A tyrosine on a strand of the target, a bacterial VOC domain-containing protein, lies at the centre of the site considered here. The starting design, a minibinder of 83 residues, surrounds it with side chains from a helix, a loop and its fourth strand.

The target sequence is MSETTKPNPVTPYLSVRNGIEAISFYEQAFGAEEAERYEFEGKLGHAALRINGGVIFMADEFPEHEAMTGNVAPPTLGDRTTFTISLQVDDADAWHQRAVEAGCTSIRDVTEEFFGRHGKVRDPYGHVWSLVTMKAKA

The starting binder sequence is GPKFRVEPLGFYLKDNGEHLDILFEAEIDDDISDSDLGFIAFTAFIDFILANRYPVNAKRVRMTVRVVESGRSATVDIKVRRR

All structures and effects on binding described here are computed predictions, and none has been measured at the bench. The central tyrosine is the target's Tyr38. Mutated residues always belong to the binder, and each round is built on, and compared with, the best design so far.

The first round puts histidine in place of Arg53, a loop residue hydrogen-bonded to the backbone of the target's Thr4. Predicted binding is essentially unchanged, and arginine stays. The histidine loses that bond and only grazes target Thr5 and Pro7, which suggests that the bond contributes little.

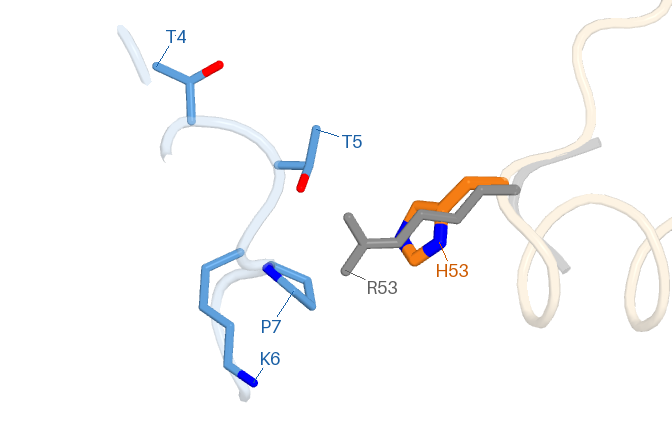
Histidine (orange) in place of Arg53 (gray), with target Thr4, Thr5, Lys6 and Pro7 in blue. In every panel, a dashed line is a polar contact in that particular model; only those that persist from model to model count as bonds in the text.

Next comes asparagine in place of Arg81, which lies on the fourth strand against the target's like-charged Arg37. The design is predicted to bind about as well and is not kept. Backbone hydrogen bonds form to target Arg37 and Glu39, but binder Phe42 leaves target Tyr38, so gains and losses may cancel.

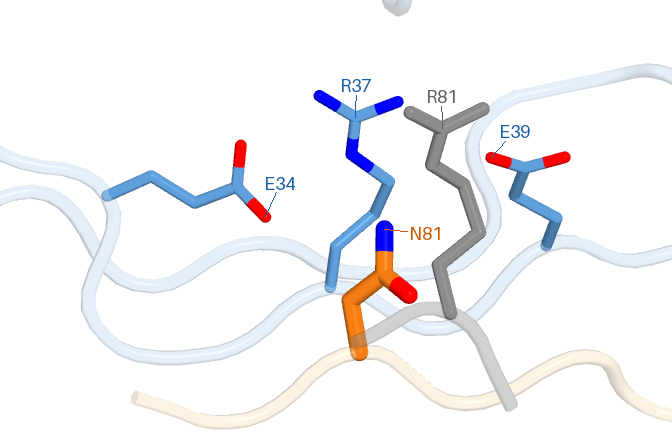
Asparagine in place of Arg81, with target Glu34, Arg37 and Glu39.

The third round tries threonine in place of Ser73, a fourth-strand residue with no lasting target contact. Predicted binding is improved, and the mutation is carried forward. Threonine makes no lasting contact either, yet binder Lys79, Arg81 and Arg83 now pair their backbones with target Glu39, Arg37 and Ala35, while Phe42 loses its packing on target Tyr38. Beta-branched threonine favors extended conformations and may steady the strand for pairing.

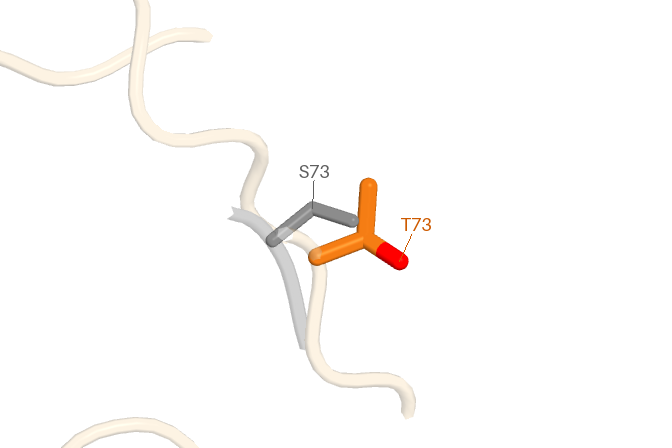
Threonine in place of Ser73, with no target residue near enough to show.

Glutamate is then put in place of Arg53, which now rests against the target's Lys6. This design is predicted to bind worse. The glutamate finds no stable partner, and the newly gained backbone pairing disappears, so the loop may help to hold the strand in position.

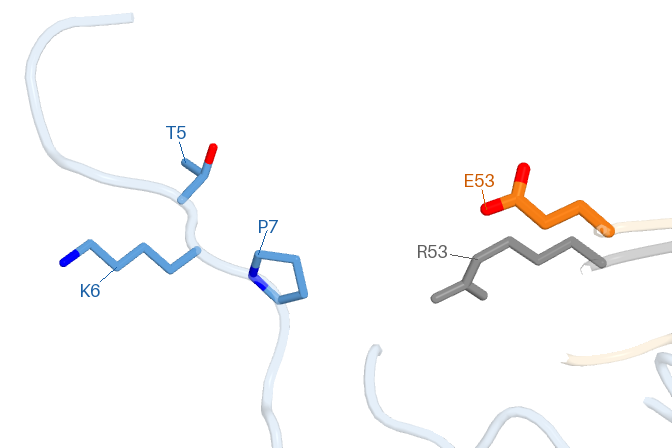
Glutamate in place of Arg53, with target Thr5, Lys6 and Pro7.

The fifth round combines tryptophan in place of Phe11, on the first strand and out of steady contact, with valine in place of Ile49, a helix residue that brushes target Tyr38. Predicted binding is reduced. Valine settles against the tyrosine, tryptophan gains no contact, and the backbone bond to target Glu39 is lost. Either mutation could be responsible.

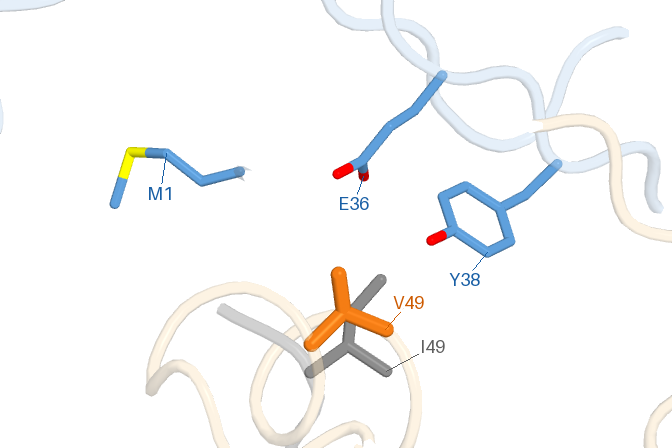
Valine in place of Ile49, with target Met1, Glu36 and Tyr38.

Phenylalanine in place of Leu50 is next paired with arginine in place of Lys79. The helix leucine touches target His46 and Phe57, and the lysine lies along target Glu39. Together they reduce predicted binding. Phenylalanine keeps the same neighbors, while arginine retains the backbone bond but not the packing. The larger ring may fit poorly, although it is not tested alone.

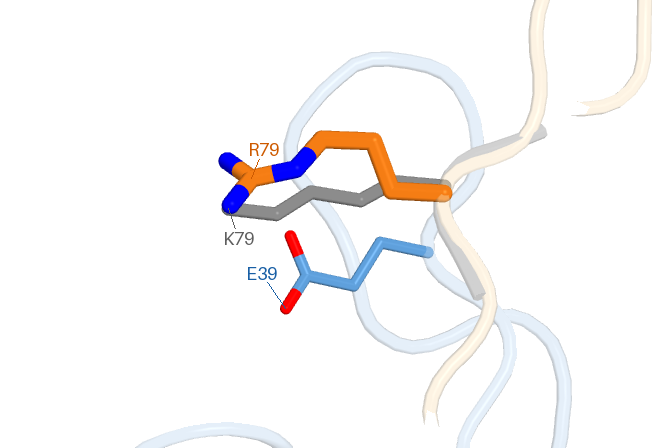
Arginine in place of Lys79, beside target Glu39.

The seventh round puts alanine in place of Val56, a loop residue in light contact with target Tyr38. The result is predicted to bind worse. Alanine no longer reaches the target, and although binder Arg82 gains a hydrogen bond to the tyrosine, this apparently cannot replace the nonpolar cover.

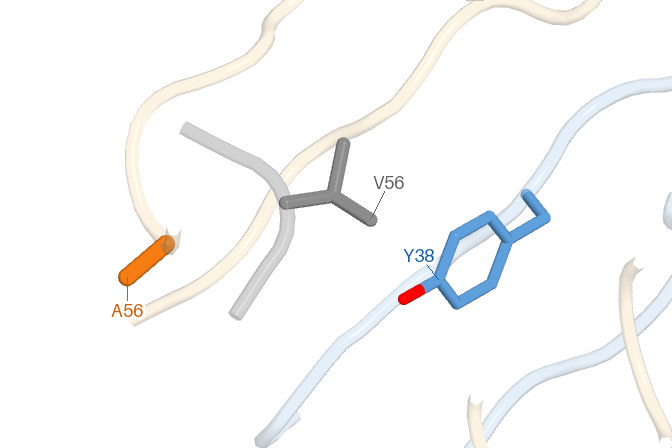
Alanine in place of Val56, beside target Tyr38.

Serine in place of Asp36 follows, together with isoleucine in place of Arg53. The helix aspartate hydrogen-bonds to target His65 and leans on Met68, while the arginine touches target Lys6. Predicted binding is greatly reduced. Serine only skims the aspartate's partners, and isoleucine holds no contact. Loosening both ends of the helix at once may explain the size of the loss.

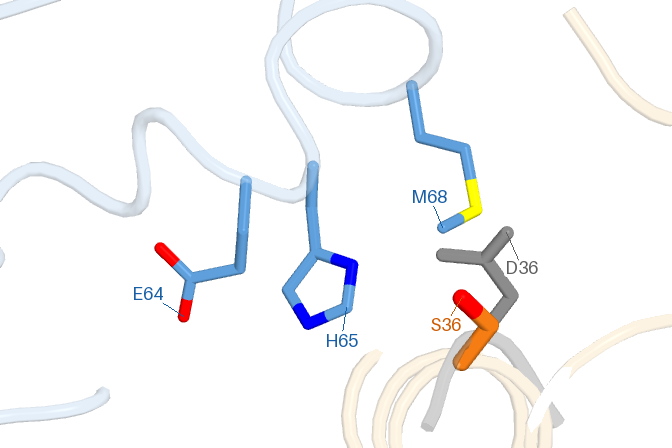
Serine in place of Asp36, with target Glu64, His65 and Met68.

In the ninth round, leucine stands in place of Ile49, at the fringe of target Tyr38. Predicted binding is about the same, so isoleucine remains. Leucine presses against target Tyr38 and His46, but binder Ile46 loses the tyrosine, suggesting that packing is merely redistributed.

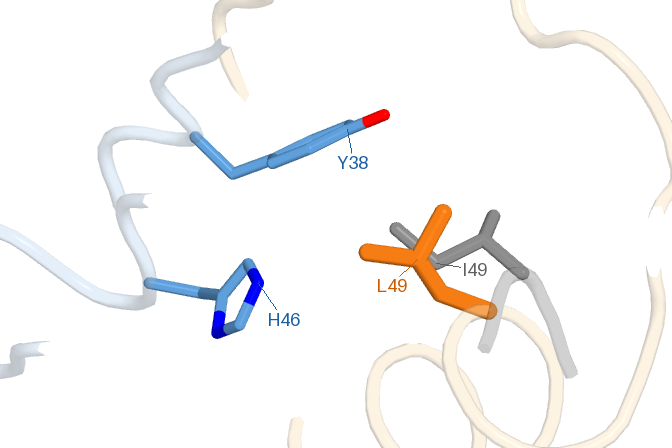
Leucine in place of Ile49, with target Tyr38 and His46.

Histidine in place of Arg53 returns, now in the Thr73 design, where the arginine contacts target Lys6. Here predicted binding is reduced. Histidine makes no lasting contact, and the strand pairing is lost, as with glutamate. The starting design lacked this pairing, which may be why it tolerated the same mutation.

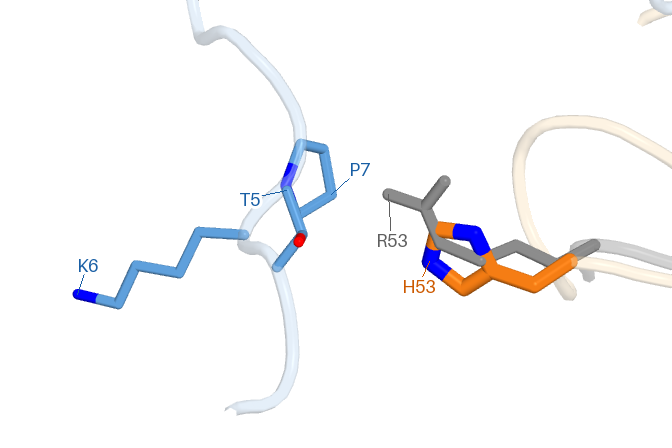
Histidine in place of Arg53, with target Thr5, Lys6 and Pro7.

The eleventh round joins leucine in place of Ile49, near target Tyr38, with arginine in place of Lys79, against target Glu39. Predicted binding is effectively unchanged, and neither is kept. Leucine repeats its exchange of contacts, and arginine preserves the backbone bond. Since arginine seems tolerated, Phe50 becomes the likelier cause of the loss in the sixth round.

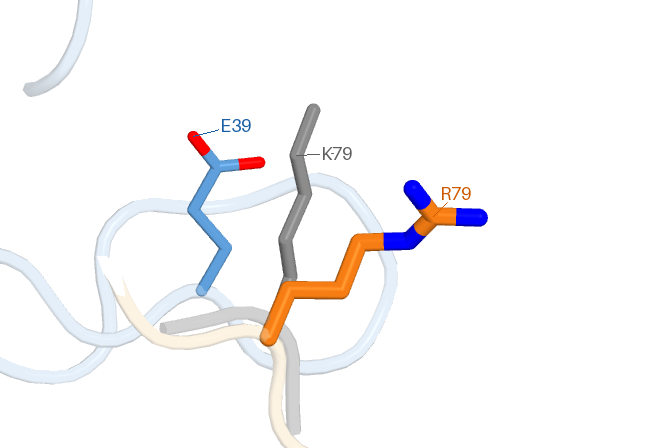
Arginine in place of Lys79, with target Glu39.

Leucine is next tried in place of Ser35, a helix residue that just reaches target His65. The design is predicted to bind far worse. Leucine makes fuller contact with the histidine, but the backbone bond to target Glu39 disappears. Bulk here may push the binder out of its preferred seating.

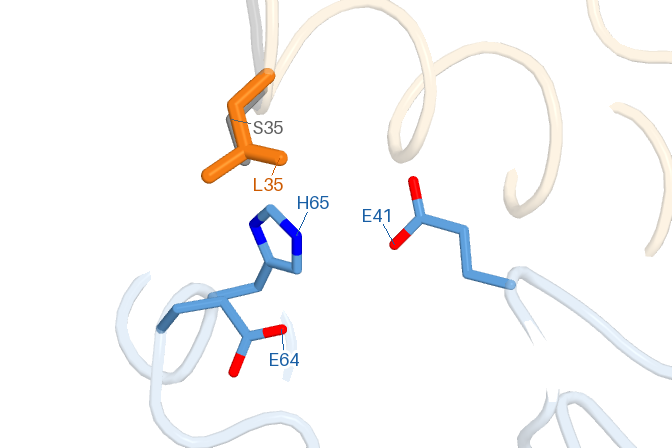
Leucine in place of Ser35, with target Glu41, Glu64 and His65.

The thirteenth round puts tyrosine in place of Phe39, which projects from the helix among target Phe40, Phe62, His65, Met68 and Thr69. Predicted binding hardly moves, and phenylalanine stays. Tyrosine keeps all these neighbors, so the pocket appears to accept the hydroxyl without benefiting from it.

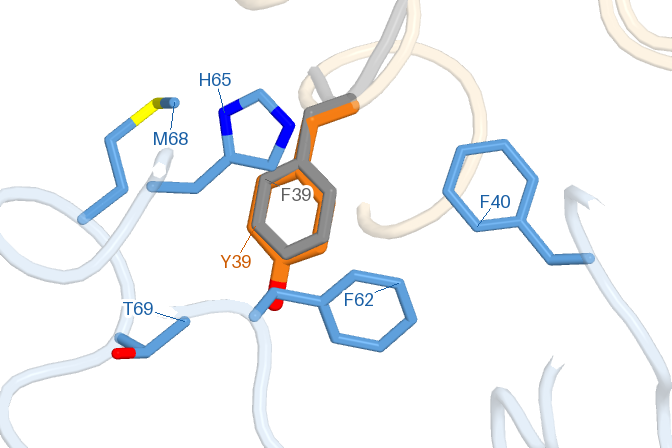
Tyrosine in place of Phe39, among target Phe40, Phe62, His65, Met68 and Thr69.

Glycine in place of Arg53, the neighbor of target Lys6, is then combined with phenylalanine in place of Val80, a strand residue resting on target Tyr38. Predicted binding is sharply reduced. Glycine loses the loop's contact, while phenylalanine still meets the tyrosine. A looser loop, crowding by the ring, or both could be at work.

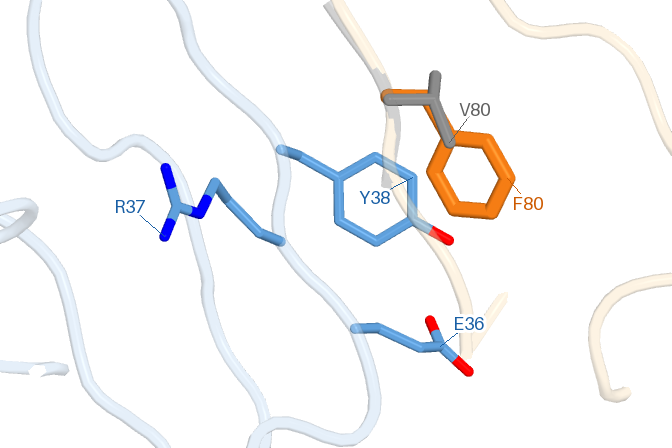
Phenylalanine in place of Val80, with target Glu36, Arg37 and Tyr38.

The fifteenth round tests tyrosine in place of Phe45, a helix residue lying against target Tyr38. A large reduction in predicted binding follows. The new ring keeps that contact, but binder Ile78 leaves Tyr38 as Phe42 and Arg82 engage it. The hydroxyl is probably hard to accommodate in this nonpolar cluster.

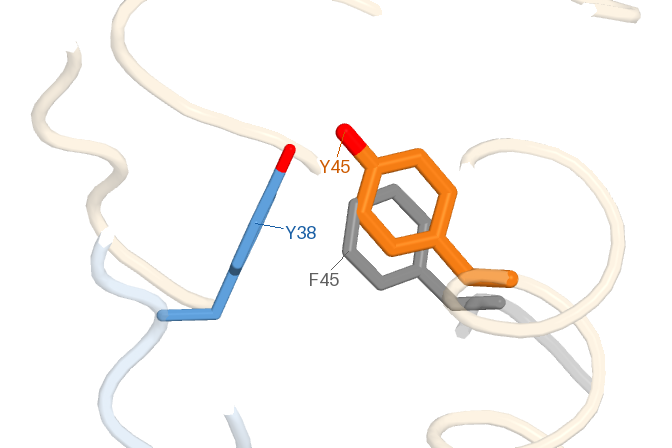
Tyrosine in place of Phe45, beside target Tyr38.

Methionine in place of Phe39, the pocket residue, comes with histidine in place of Arg82, a strand residue grazing target Ala35, Glu36 and Tyr38. The pair is predicted to bind worse. Methionine misses target Thr69, histidine has no stable contact, and the binder shifts and loses its strand pairing. Poorer filling of the pocket may contribute, but the two effects cannot be separated.

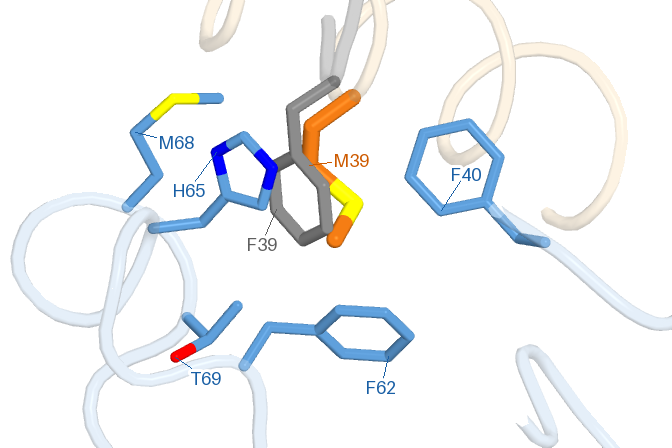
Methionine in place of Phe39, among target Phe40, Phe62, His65, Met68 and Thr69.

The seventeenth round has leucine in place of Phe42 and tyrosine in place of Arg81. The helix phenylalanine covers target Phe40 and Gly45, and the arginine now forms a salt bridge with target Glu34. Predicted binding is reduced. Leucine misses Gly45, tyrosine trades the bridge for contact with target Glu39, and binder Phe39 loses target Phe40. Any of these losses could matter.

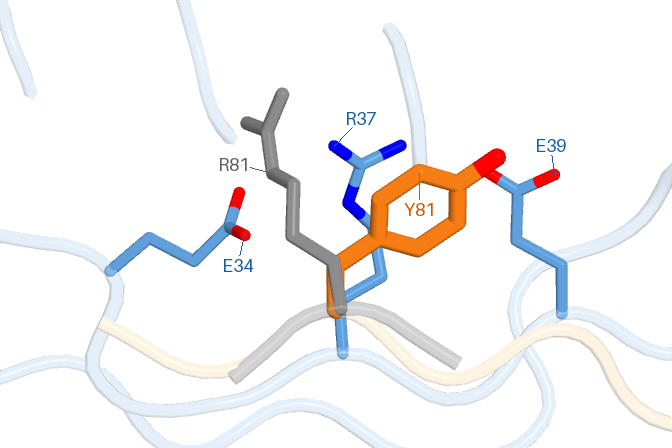
Tyrosine in place of Arg81, with target Glu34, Arg37 and Glu39.

Glutamate is then tried alone in place of Arg81, which sits between target Glu34 and Arg37. The design is predicted to bind worse, even though binder Arg83 gains salt bridges to target Glu27 and Glu34. Glutamate keeps the backbone bond but gives up the arginine's bridge and approaches target Glu39, so the acidic surroundings probably disfavor it.

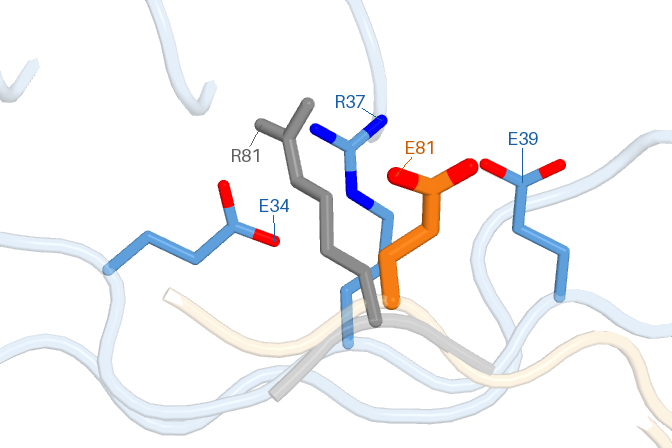
Glutamate in place of Arg81, with target Glu34, Arg37 and Glu39.

The nineteenth round combines arginine in place of Gly38, a helix residue scarcely touching target Phe40, with glutamate in place of Pro55, a loop residue without steady contact. Predicted binding is improved, and both are kept. Arginine forms a salt bridge with target Glu41, while glutamate finds no partner. Binder Ser35 also gains a hydrogen bond to target His65, and Arg53 settles on target Pro7. The bridge is a plausible cause, though neither mutation is tested alone.

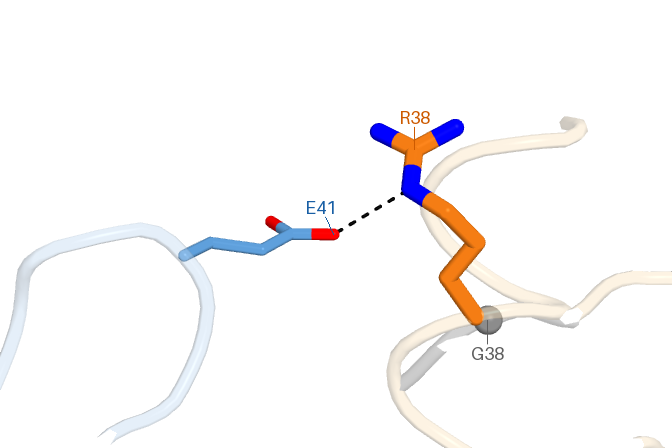
Arginine in place of Gly38, beside target Glu41.

The best design overall thus carries Arg38, Glu55 and Thr73. It is predicted to bind far better than the start, with a confidently modelled interface.

Its sequence is GPKFRVEPLGFYLKDNGEHLDILFEAEIDDDISDSDLRFIAFTAFIDFILANRYEVNAKRVRMTVRVVESGRTATVDIKVRRR

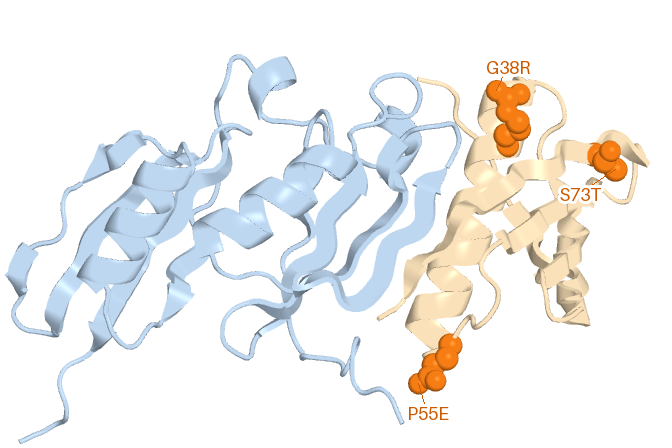
The whole final complex, with the target pale blue, the binder pale orange and the mutated side chains as orange spheres.

Against this target, the predictions favor a nonpolar helix face beside a strand that pairs with the target's backbone at Ala35, Arg37 and Glu39. Threonine at binder position 73 appears to support that pairing from a distance, as does arginine at 53. Binder Phe45, Ile46, Val56, Ile78 and Val80 enclose target Tyr38, while Phe42 covers target Phe40 and Leu50 meets target His46 and Phe57. An aromatic ring at 39, either phenylalanine or tyrosine, suits the pocket by target Phe62 and Met68. At the rim, the favored design offers small polar side chains at 35 and 36 to target His65, and arginines at 38, 81 and 82 to target Glu41, Glu34 and Glu36. The predictions argue against bulk at 35, a hydroxyl on the ring at 45, a shorter side chain at 56, a negative charge at 81, and replacing Arg53 once the strands are paired.